# Reading mutations in a minibinder for a FecR C-terminal domain-containing protein

The target, a FecR C-terminal domain-containing protein from Williamwhitmania taraxaci: MPNGSKVSFFYREAPLYEVFQEIERQYNVRIQSMGISNRTYTGFFRKGNLKETLDLVCQPMSLTYSIQGRMVTIK

The starting binder, 92 residues long: MEKFIIKTKKGLFRIWIYSDVANVLFTDKKTGKKAGAKVEYDEKTDDLTIQMIPDPKLEKLAKRVEKLLKKYAKKIKKMFKKVLKKLRKKKQ

Here is the predicted structure of the unmutated complex.
Amino acid sequence: MPNGSKVSFFYREAPLYEVFQEIERQYNVRIQSMGISNRTYTGFFRKGNLKETLDLVCQPMSLTYSIQGRMVTIK
Amino acid sequence: MEKFIIKTKKGLFRIWIYSDVANVLFTDKKTGKKAGAKVEYDEKTDDLTIQMIPDPKLEKLAKRVEKLLKKYAKKIKKMFKKVLKKLRKKKQ
Repeated sequence: MPNGSKVSFFYREAPLYEVFQEIERQYNVRIQSMGISNRTYTGFFRKGNLKETLDLVCQPMSLTYSIQGRMVTIK
Repeated sequence: MEKFIIKTKKGLFRIWIYSDVANVLFTDKKTGKKAGAKVEYDEKTDDLTIQMIPDPKLEKLAKRVEKLLKKYAKKIKKMFKKVLKKLRKKKQ
């Protein structure tokens, strides 16, 4: 059985830089964003894989992302 | 990920589904206030698990939205099943 517990992180009107910092910590990646990190997010992400996490945050915020190695660009 | 909308007399649900989990945002029609939720679907048991995003200022709204989500549980399960079926076809 998969032993990865699916930890979730919840946010209420939290600035995106706080959300991105947690993603960086959880996945050991760097996130570059373009003038959006003060926008606020209400929602959650679930730790599972990076793509799922980024989709859960970016889609409700109408943001796009790309992943290259350990670098994530969000715009 | 797929976005779904449920329009209700009390307000609007926006639902973003990634596989077996959804990010849900409800906007109250009367006040404009928002409530968020995590909804998970367990395909084996056909059950939904709802976790409202905590908001000390809007506890009553959160409780009402949770009850309303339960009212729409069958519709939300259909949305999850559609997404999961679509994902299985792509993984072939």

The site spans target strands, which carry Ser8, Phe10, Arg12, Tyr41 to Phe44 and Arg46, and a helical surface with Glu52, Asp55, Leu56, Gln59 and Pro60. The binder meets it with its own strands and loops. Every structure here is computed, and every statement about binding is inferred from those structures, never measured.

Each mutant is built from the best design so far, called the reference, and compared with it. Mutations always refer to the binder.

## 1. What do Asp20Tyr, Ala22Val and Ile53Leu do?

Predicted affinity falls sharply, and the mutant has no reliable placement. In the reference, binder Asp20 forms a salt bridge with target Arg46, while binder Ile53 rests on target Phe10, Thr42 and Gly43. Tyrosine lacks the charge and leucine branches differently, so either could contribute, as could the added bulk at 22.

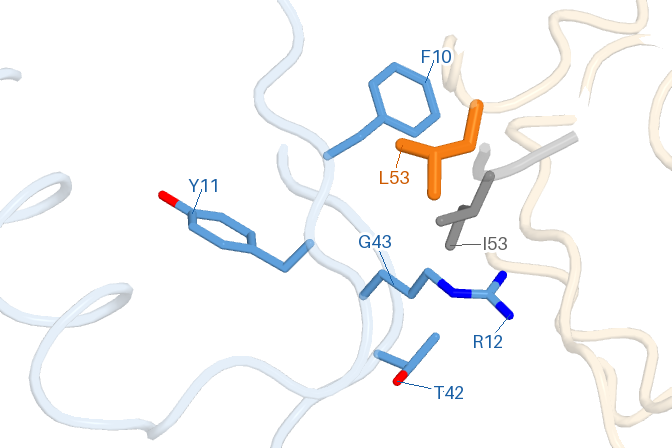
Ile53Leu beside target Phe10, Thr42 and Gly43, with the old side chain gray, the new one orange and target residues blue. Only one of the repeated predictions is pictured each time, with dashes for its possible hydrogen bonds; some don't hold up in repeat predictions, and the text doesn't count them.

## 2. How does a mutant with Asp20Glu, Gln51Phe and Ile53Asn fare?

The modelled interface deteriorates, and the binder sits differently. Glu20 keeps the charge but loses the bridge to target Arg46. Binder residue 51 moves from target Phe10 to Arg12, and Asn53 hydrogen-bonds to the target's Thr42 backbone while leaving Phe10 and Gly43. Keeping a charge does not guarantee keeping its partner.

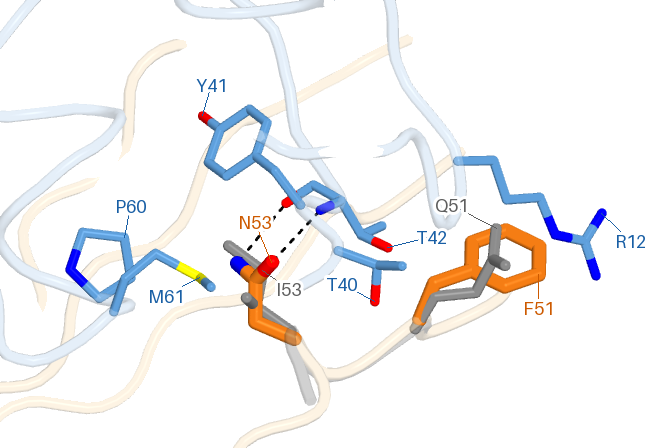
Ile53Asn and Gln51Phe near target Arg12 and Thr42, with the old binder laid onto the new pose.

## 3. What follows from Val21Gln, Ala22Tyr and Asn23Tyr?

The modelled interface deteriorates badly, leaving no trustworthy pose. Binder Val21 normally nestles against target Phe44, Arg46 and Leu56, and binder Asn23 hydrogen-bonds to target Tyr41 and the Leu56 backbone. Enlarging three consecutive residues may crowd this closely fitted strand.

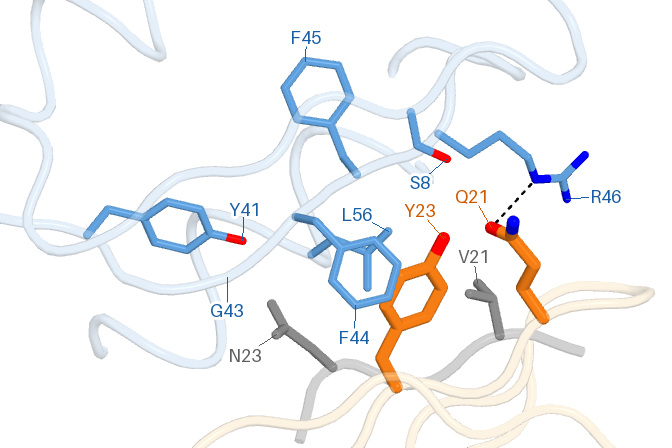
Asn23Tyr and Val21Gln near target Tyr41, Phe44, Arg46 and Leu56.

## 4. Where do Phe4His, Glu40Gln and Gln51Glu lead?

Predicted affinity rises, and this mutant becomes the reference. Binder residue 40 gives up its salt bridge with target Arg46, residue 51 stays on target Phe10, and residue 4 remains outside the interface. Binder Asn23 gains a hydrogen bond to the target's Phe44 backbone, while binder Lys38 loses its packing on target Ser8. The new bond may help, but no single mutation can be credited.

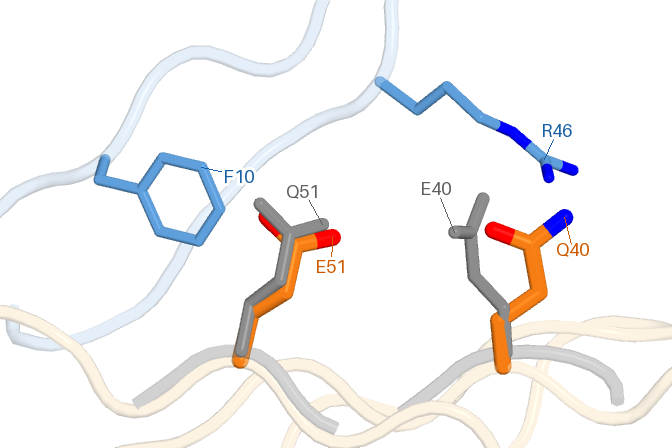
Gln51Glu and Glu40Gln with target Phe10 and Arg46.

## 5. What happens with Met1Arg, Asp20Ile and Ala22Val?

Predicted affinity falls steeply, and the pose changes. Binder Met1 lies against target Asp55, Leu56 and Gln59, whereas Arg1 only grazes target Phe10 to Arg12. Ile20 loses the bridge to target Arg46. Val22 now contacts target Phe10 and Phe44, which apparently does not compensate.

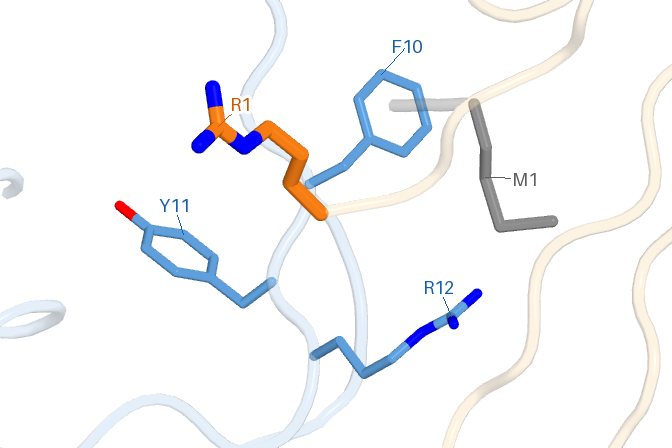
Met1Arg near target Phe10, Tyr11 and Arg12, with the old binder laid onto the new pose.

## 6. What is the effect of Ala22Asn, Ala35Lys and Pro54Phe?

The modelled interface deteriorates severely, with no dependable pose. In the reference, binder Ala22 just brushes target Phe44, Pro54 brushes target Arg12, and Ala35 has no stable partner. Such light contacts do not explain the loss; crowding or a reshaped loop might.

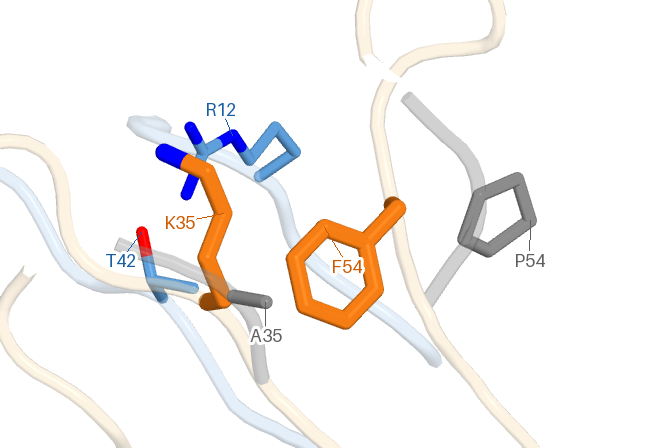
Pro54Phe and Ala35Lys near target Arg12 and Thr42, with the mutant laid onto the earlier pose.

## 7. How do Trp16Phe, Tyr18Ser and Asp55Ser compare?

Predicted affinity holds steady, so the reference stays. Binder Phe16 covers target Gln59 and Pro60 as tryptophan does. Ser18 trades packing on target Glu52 and Asp55 for a hydrogen bond to Glu52. Binder Ser55 loses the salt bridge to target Arg12, so that bridge seems dispensable in this combination.

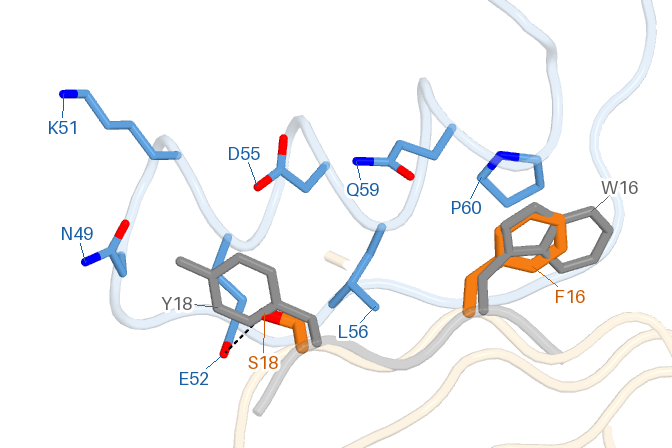
Tyr18Ser and Trp16Phe beside target Glu52, Asp55, Gln59 and Pro60.

## 8. What comes of Lys34Asp, Glu51Lys and Leu58Phe?

The modelled interface is about as good as before, and the reference stands. Binder residue 51 lies on target Phe10 with either charge, suggesting that the contact relies on its carbon chain. The backbone of binder Asp34 gains a hydrogen bond to target Arg12, while Phe58 loses leucine's faint touch there.

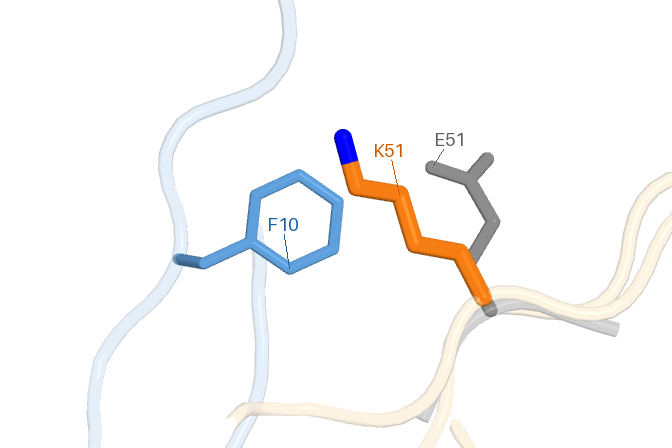
Glu51Lys with target Phe10.

## 9. What about Lys34Gln, Glu51Leu and Asp55Gln?

Predicted affinity falls. Binder Leu51 still meets target Phe10, Gln34 loses a light touch on target Arg12, and Gln55 contacts that arginine without a salt bridge. Since mutant 7 tolerates losing the bridge, that loss alone is an incomplete explanation.

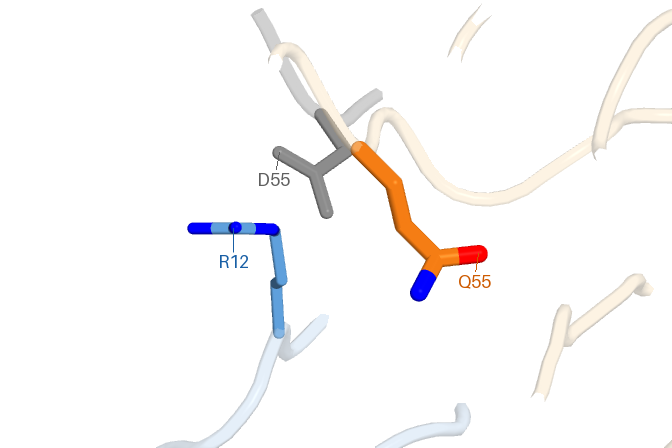
Asp55Gln with target Arg12.

## 10. How does the binder respond to Ala22Val, Leu25Val and Ile53Gln?

The modelled interface deteriorates markedly. Binder residues 22 and 25 keep their contacts, but Gln53 leaves target Arg12, Thr42 and Gly43, lying on Phe10 and Tyr11 and hydrogen-bonding to the Phe10 backbone. Binder Asn23 loses its bond to the target's Phe44 backbone, and binder Leu58 replaces Asp55 in packing on target Arg12. A polar residue at 53 may unsettle the surrounding fit.

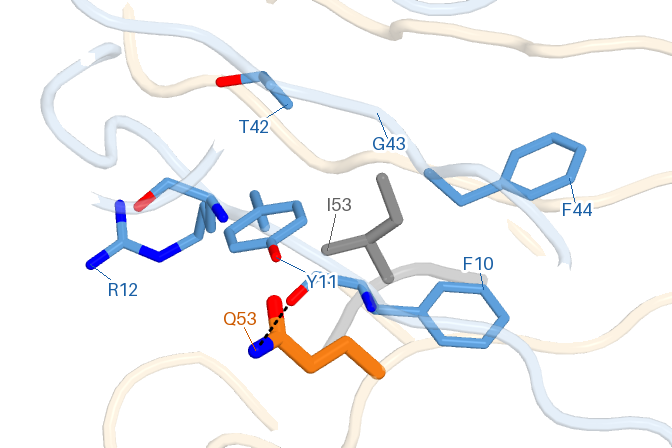
Ile53Gln among target Phe10, Tyr11, Thr42 and Gly43.

## 11. What results from Tyr18Asn, Asp20Met and Asn23Asp?

Predicted affinity falls a long way, and no convincing pose emerges. Binder Met20 cannot form a salt bridge with target Arg46. Asp23 lacks the amide that can donate hydrogen bonds to the target backbone at Phe44 and Leu56. Either could matter, and the effect of removing the ring at 18 cannot be separated.

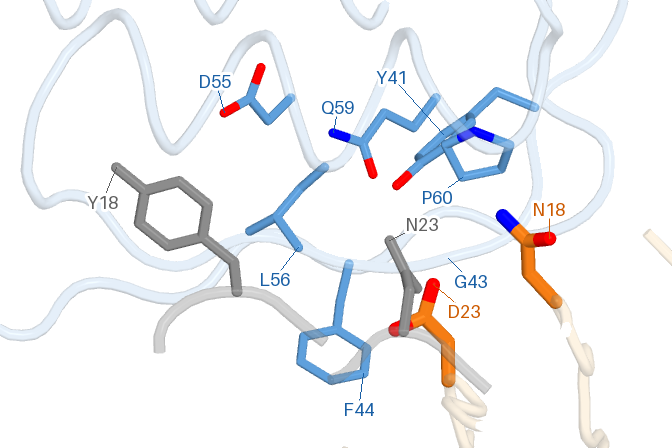
Asn23Asp and Tyr18Asn near target Tyr41, Phe44, Asp55 and Leu56.

## 12. What do Lys38Met, Ile53Met and Asp55Tyr bring?

The modelled interface deteriorates greatly, and the binder's position becomes uncertain. Binder Lys38 normally lays its chain across target Phe10 and Phe44 and hydrogen-bonds to Ser8. Methionine offers similar packing but no amino group. The mutant also loses the branching at 53 and the charge facing target Arg12.

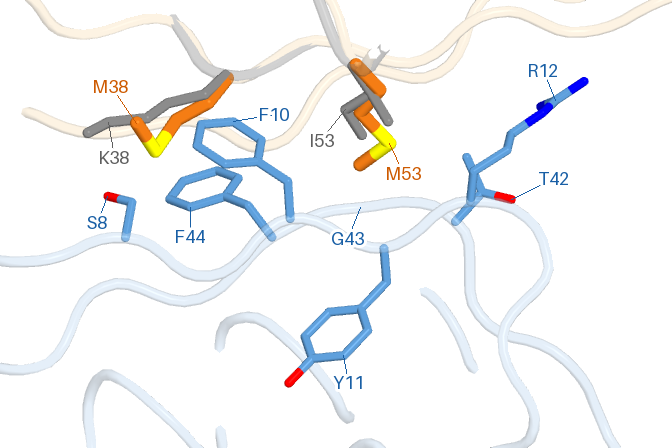
Ile53Met and Lys38Met near target Ser8, Phe10, Thr42 and Phe44, with the mutant laid onto the earlier pose.

## 13. How do Ala22Gln, Asp55Phe and Leu58Met play out?

A large fall in predicted affinity follows, with no credible pose. Binder Phe55 replaces target Arg12's salt-bridge partner with a bulky ring, and Gln22 enlarges a residue next to target Phe44. Crowding is plausible at either place; binder Leu58 has little contact to lose.

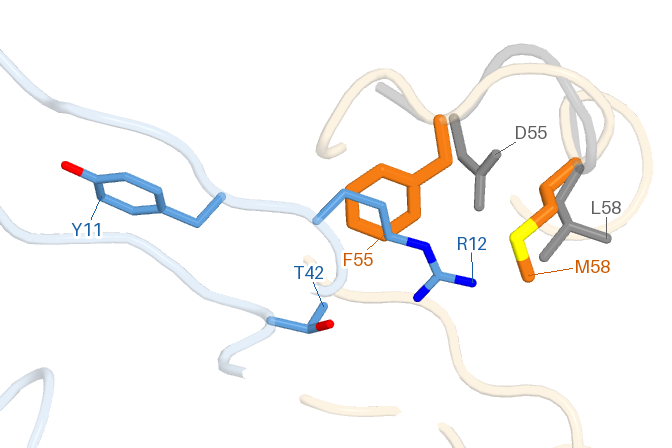
Asp55Phe and Leu58Met near target Tyr11, Arg12 and Thr42, with the mutant laid onto the earlier pose.

## 14. What is the outcome of Asn23Thr, Ala35Ser and Leu58Phe?

Predicted affinity is essentially unchanged, and the reference remains. Binder Thr23 keeps contact with target Pro60 but loses asparagine's hydrogen bonds and its packing on Phe44. Ser35 and Phe58 make no lasting contact. Those bonds therefore seem optional when a compact residue occupies 23.

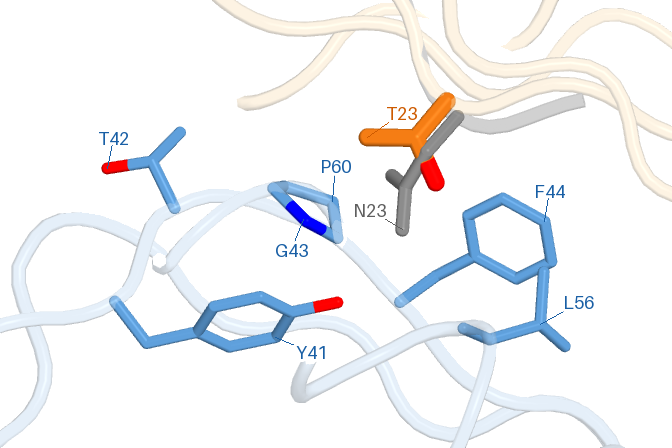
Asn23Thr near target Tyr41, Phe44, Leu56 and Pro60.

## 15. Where do Arg14Glu, Tyr18Asn and Tyr72His take the design?

The modelled interface improves, making this mutant the reference. Binder residues 14 and 72 have no stable target partner before or after. Asn18 only skims target Glu52, Asp55 and Leu56, where tyrosine presses on the first two. The contacts do not explain the gain, and none of the mutations is tested alone.

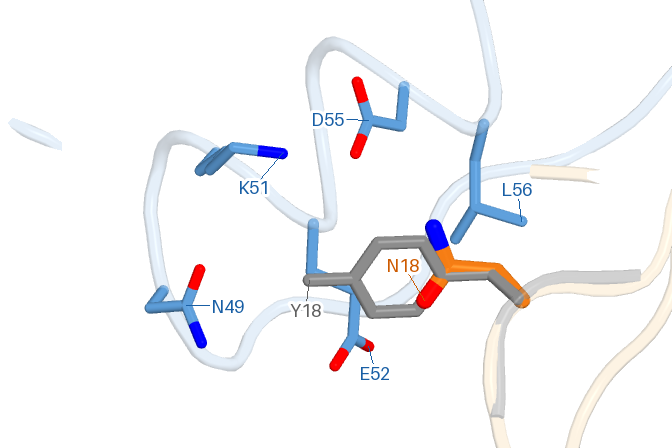
Tyr18Asn beside target Glu52, Asp55 and Leu56.

## 16. What happens under Val21Gln, Ala22Ile and Lys38Met?

Predicted affinity falls heavily, and the pose cannot be trusted. In the reference, binder Val21, Ala22 and Lys38 all border target Phe44. A polar residue at 21, more bulk at 22 and the loss of lysine's bond to target Ser8 could each disturb this patch.

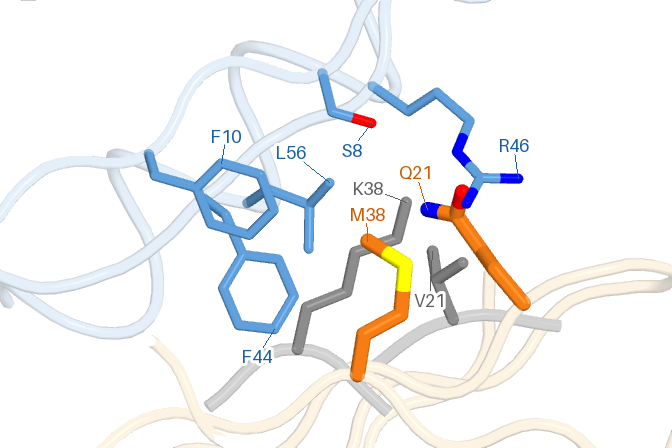
Lys38Met and Val21Gln near target Ser8, Phe10, Phe44 and Leu56.

## 17. How does the combination Lys38Arg, Glu51Val and Asp55Leu do?

The modelled interface deteriorates drastically, without a reliable pose. Binder Arg38 keeps the charge, but its broad tip may fit poorly by target Ser8, Phe10 and Phe44. Val51 shortens the chain meeting target Phe10, and Leu55 cannot pair with target Arg12.

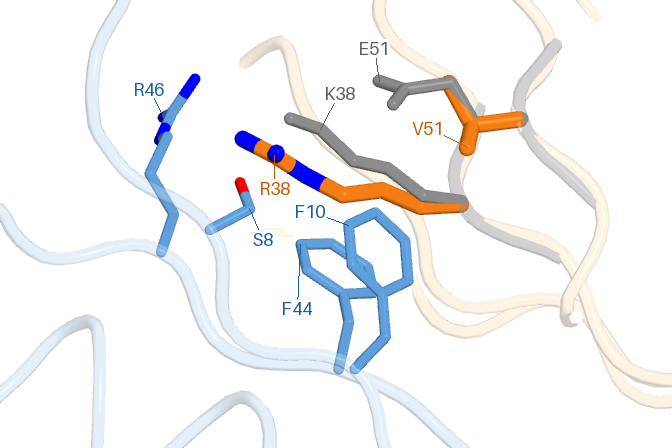
Lys38Arg and Glu51Val near target Ser8, Phe10 and Phe44, with the mutant laid onto the earlier pose.

## 18. What do Asn18Tyr, Lys38His and Ile53Asp produce?

Predicted affinity falls far below the reference's, and no clear placement is found. Tyr18 restores a residue that earlier references accommodate, so the other mutations are likelier causes. Binder His38 lacks lysine's reach toward target Ser8, and Asp53 puts a charge where isoleucine lies against target Arg12, Thr42 and Gly43.

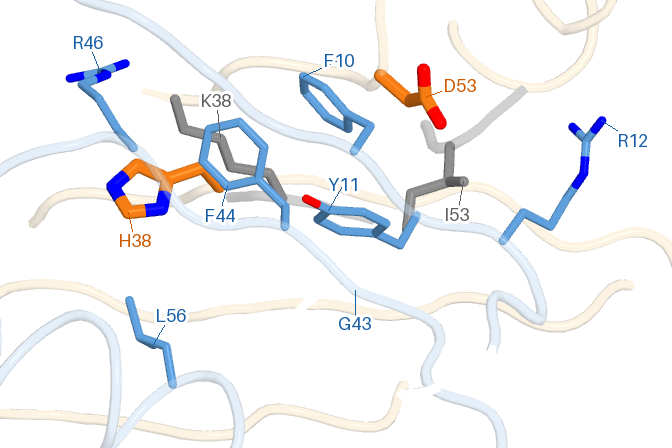
Ile53Asp and Lys38His near target Phe10, Arg12, Gly43 and Phe44.

## 19. What follows Trp16Phe, Asn23Gln and Asp55Lys?

The modelled interface deteriorates sharply. Binder Phe16 and Gln23 preserve their predecessors' contacts, but Lys55 loses target Arg12. That arginine instead meets binder Lys34's backbone, Pro54 and, through a salt bridge, Glu59. Charge repulsion at 55 is a plausible cause, though the longer residue at 23 may also contribute.

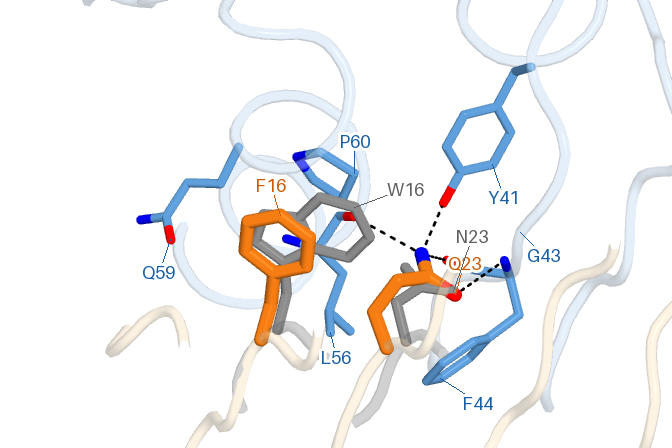
Asn23Gln and Trp16Phe near target Tyr41, Phe44, Gln59 and Pro60.

## The resulting design

Mutant 15 is the best overall. It carries Phe4His, Arg14Glu, Tyr18Asn, Glu40Gln, Gln51Glu and Tyr72His, and its confidently modelled interface improves on the start.

Its sequence: MEKHIIKTKKGLFEIWINSDVANVLFTDKKTGKKAGAKVQYDEKTDDLTIEMIPDPKLEKLAKRVEKLLKKHAKKIKKMFKKVLKKLRKKKQ

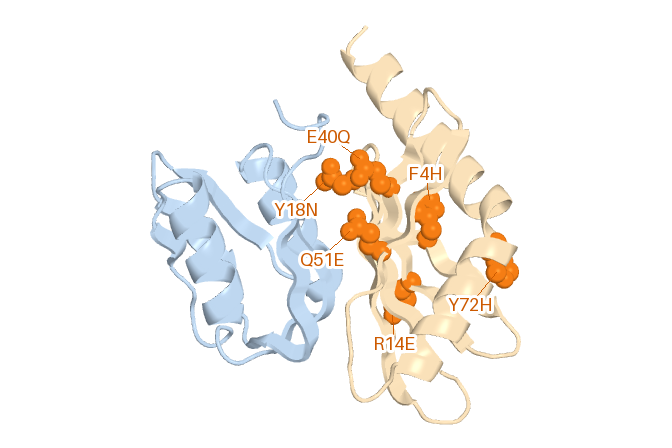
The final complex, with the target pale blue, the binder pale orange and side chains that differ from the start as orange spheres.

## What this target wants

Because mutations come in groups, these preferences are inferences. At the centre, the predictions favor a compact hydrophobic binder Val21 against target Phe44 and Leu56, a small Ala22, and Lys38 reaching across target Phe10 and Phe44 to Ser8. They also favor branched Ile53 over target Thr42 and Gly43, and short, acidic Asp20 facing target Arg46. Every mutant that alters one of these fares worse.

Binder position 23 suits hydrogen-bonding asparagine, with threonine tolerated. Position 55 suits aspartate opposite target Arg12, with serine tolerated. Position 51 accepts glutamine, glutamate or lysine on target Phe10. Along the target's helical surface, the favored design keeps binder Met1 and an aromatic residue at 16, while 18 can be small and polar.

The predictions argue against enlarging 22, making 21 or 53 polar, using hydrophobic residues at 51, or placing bulk or positive charge at 55.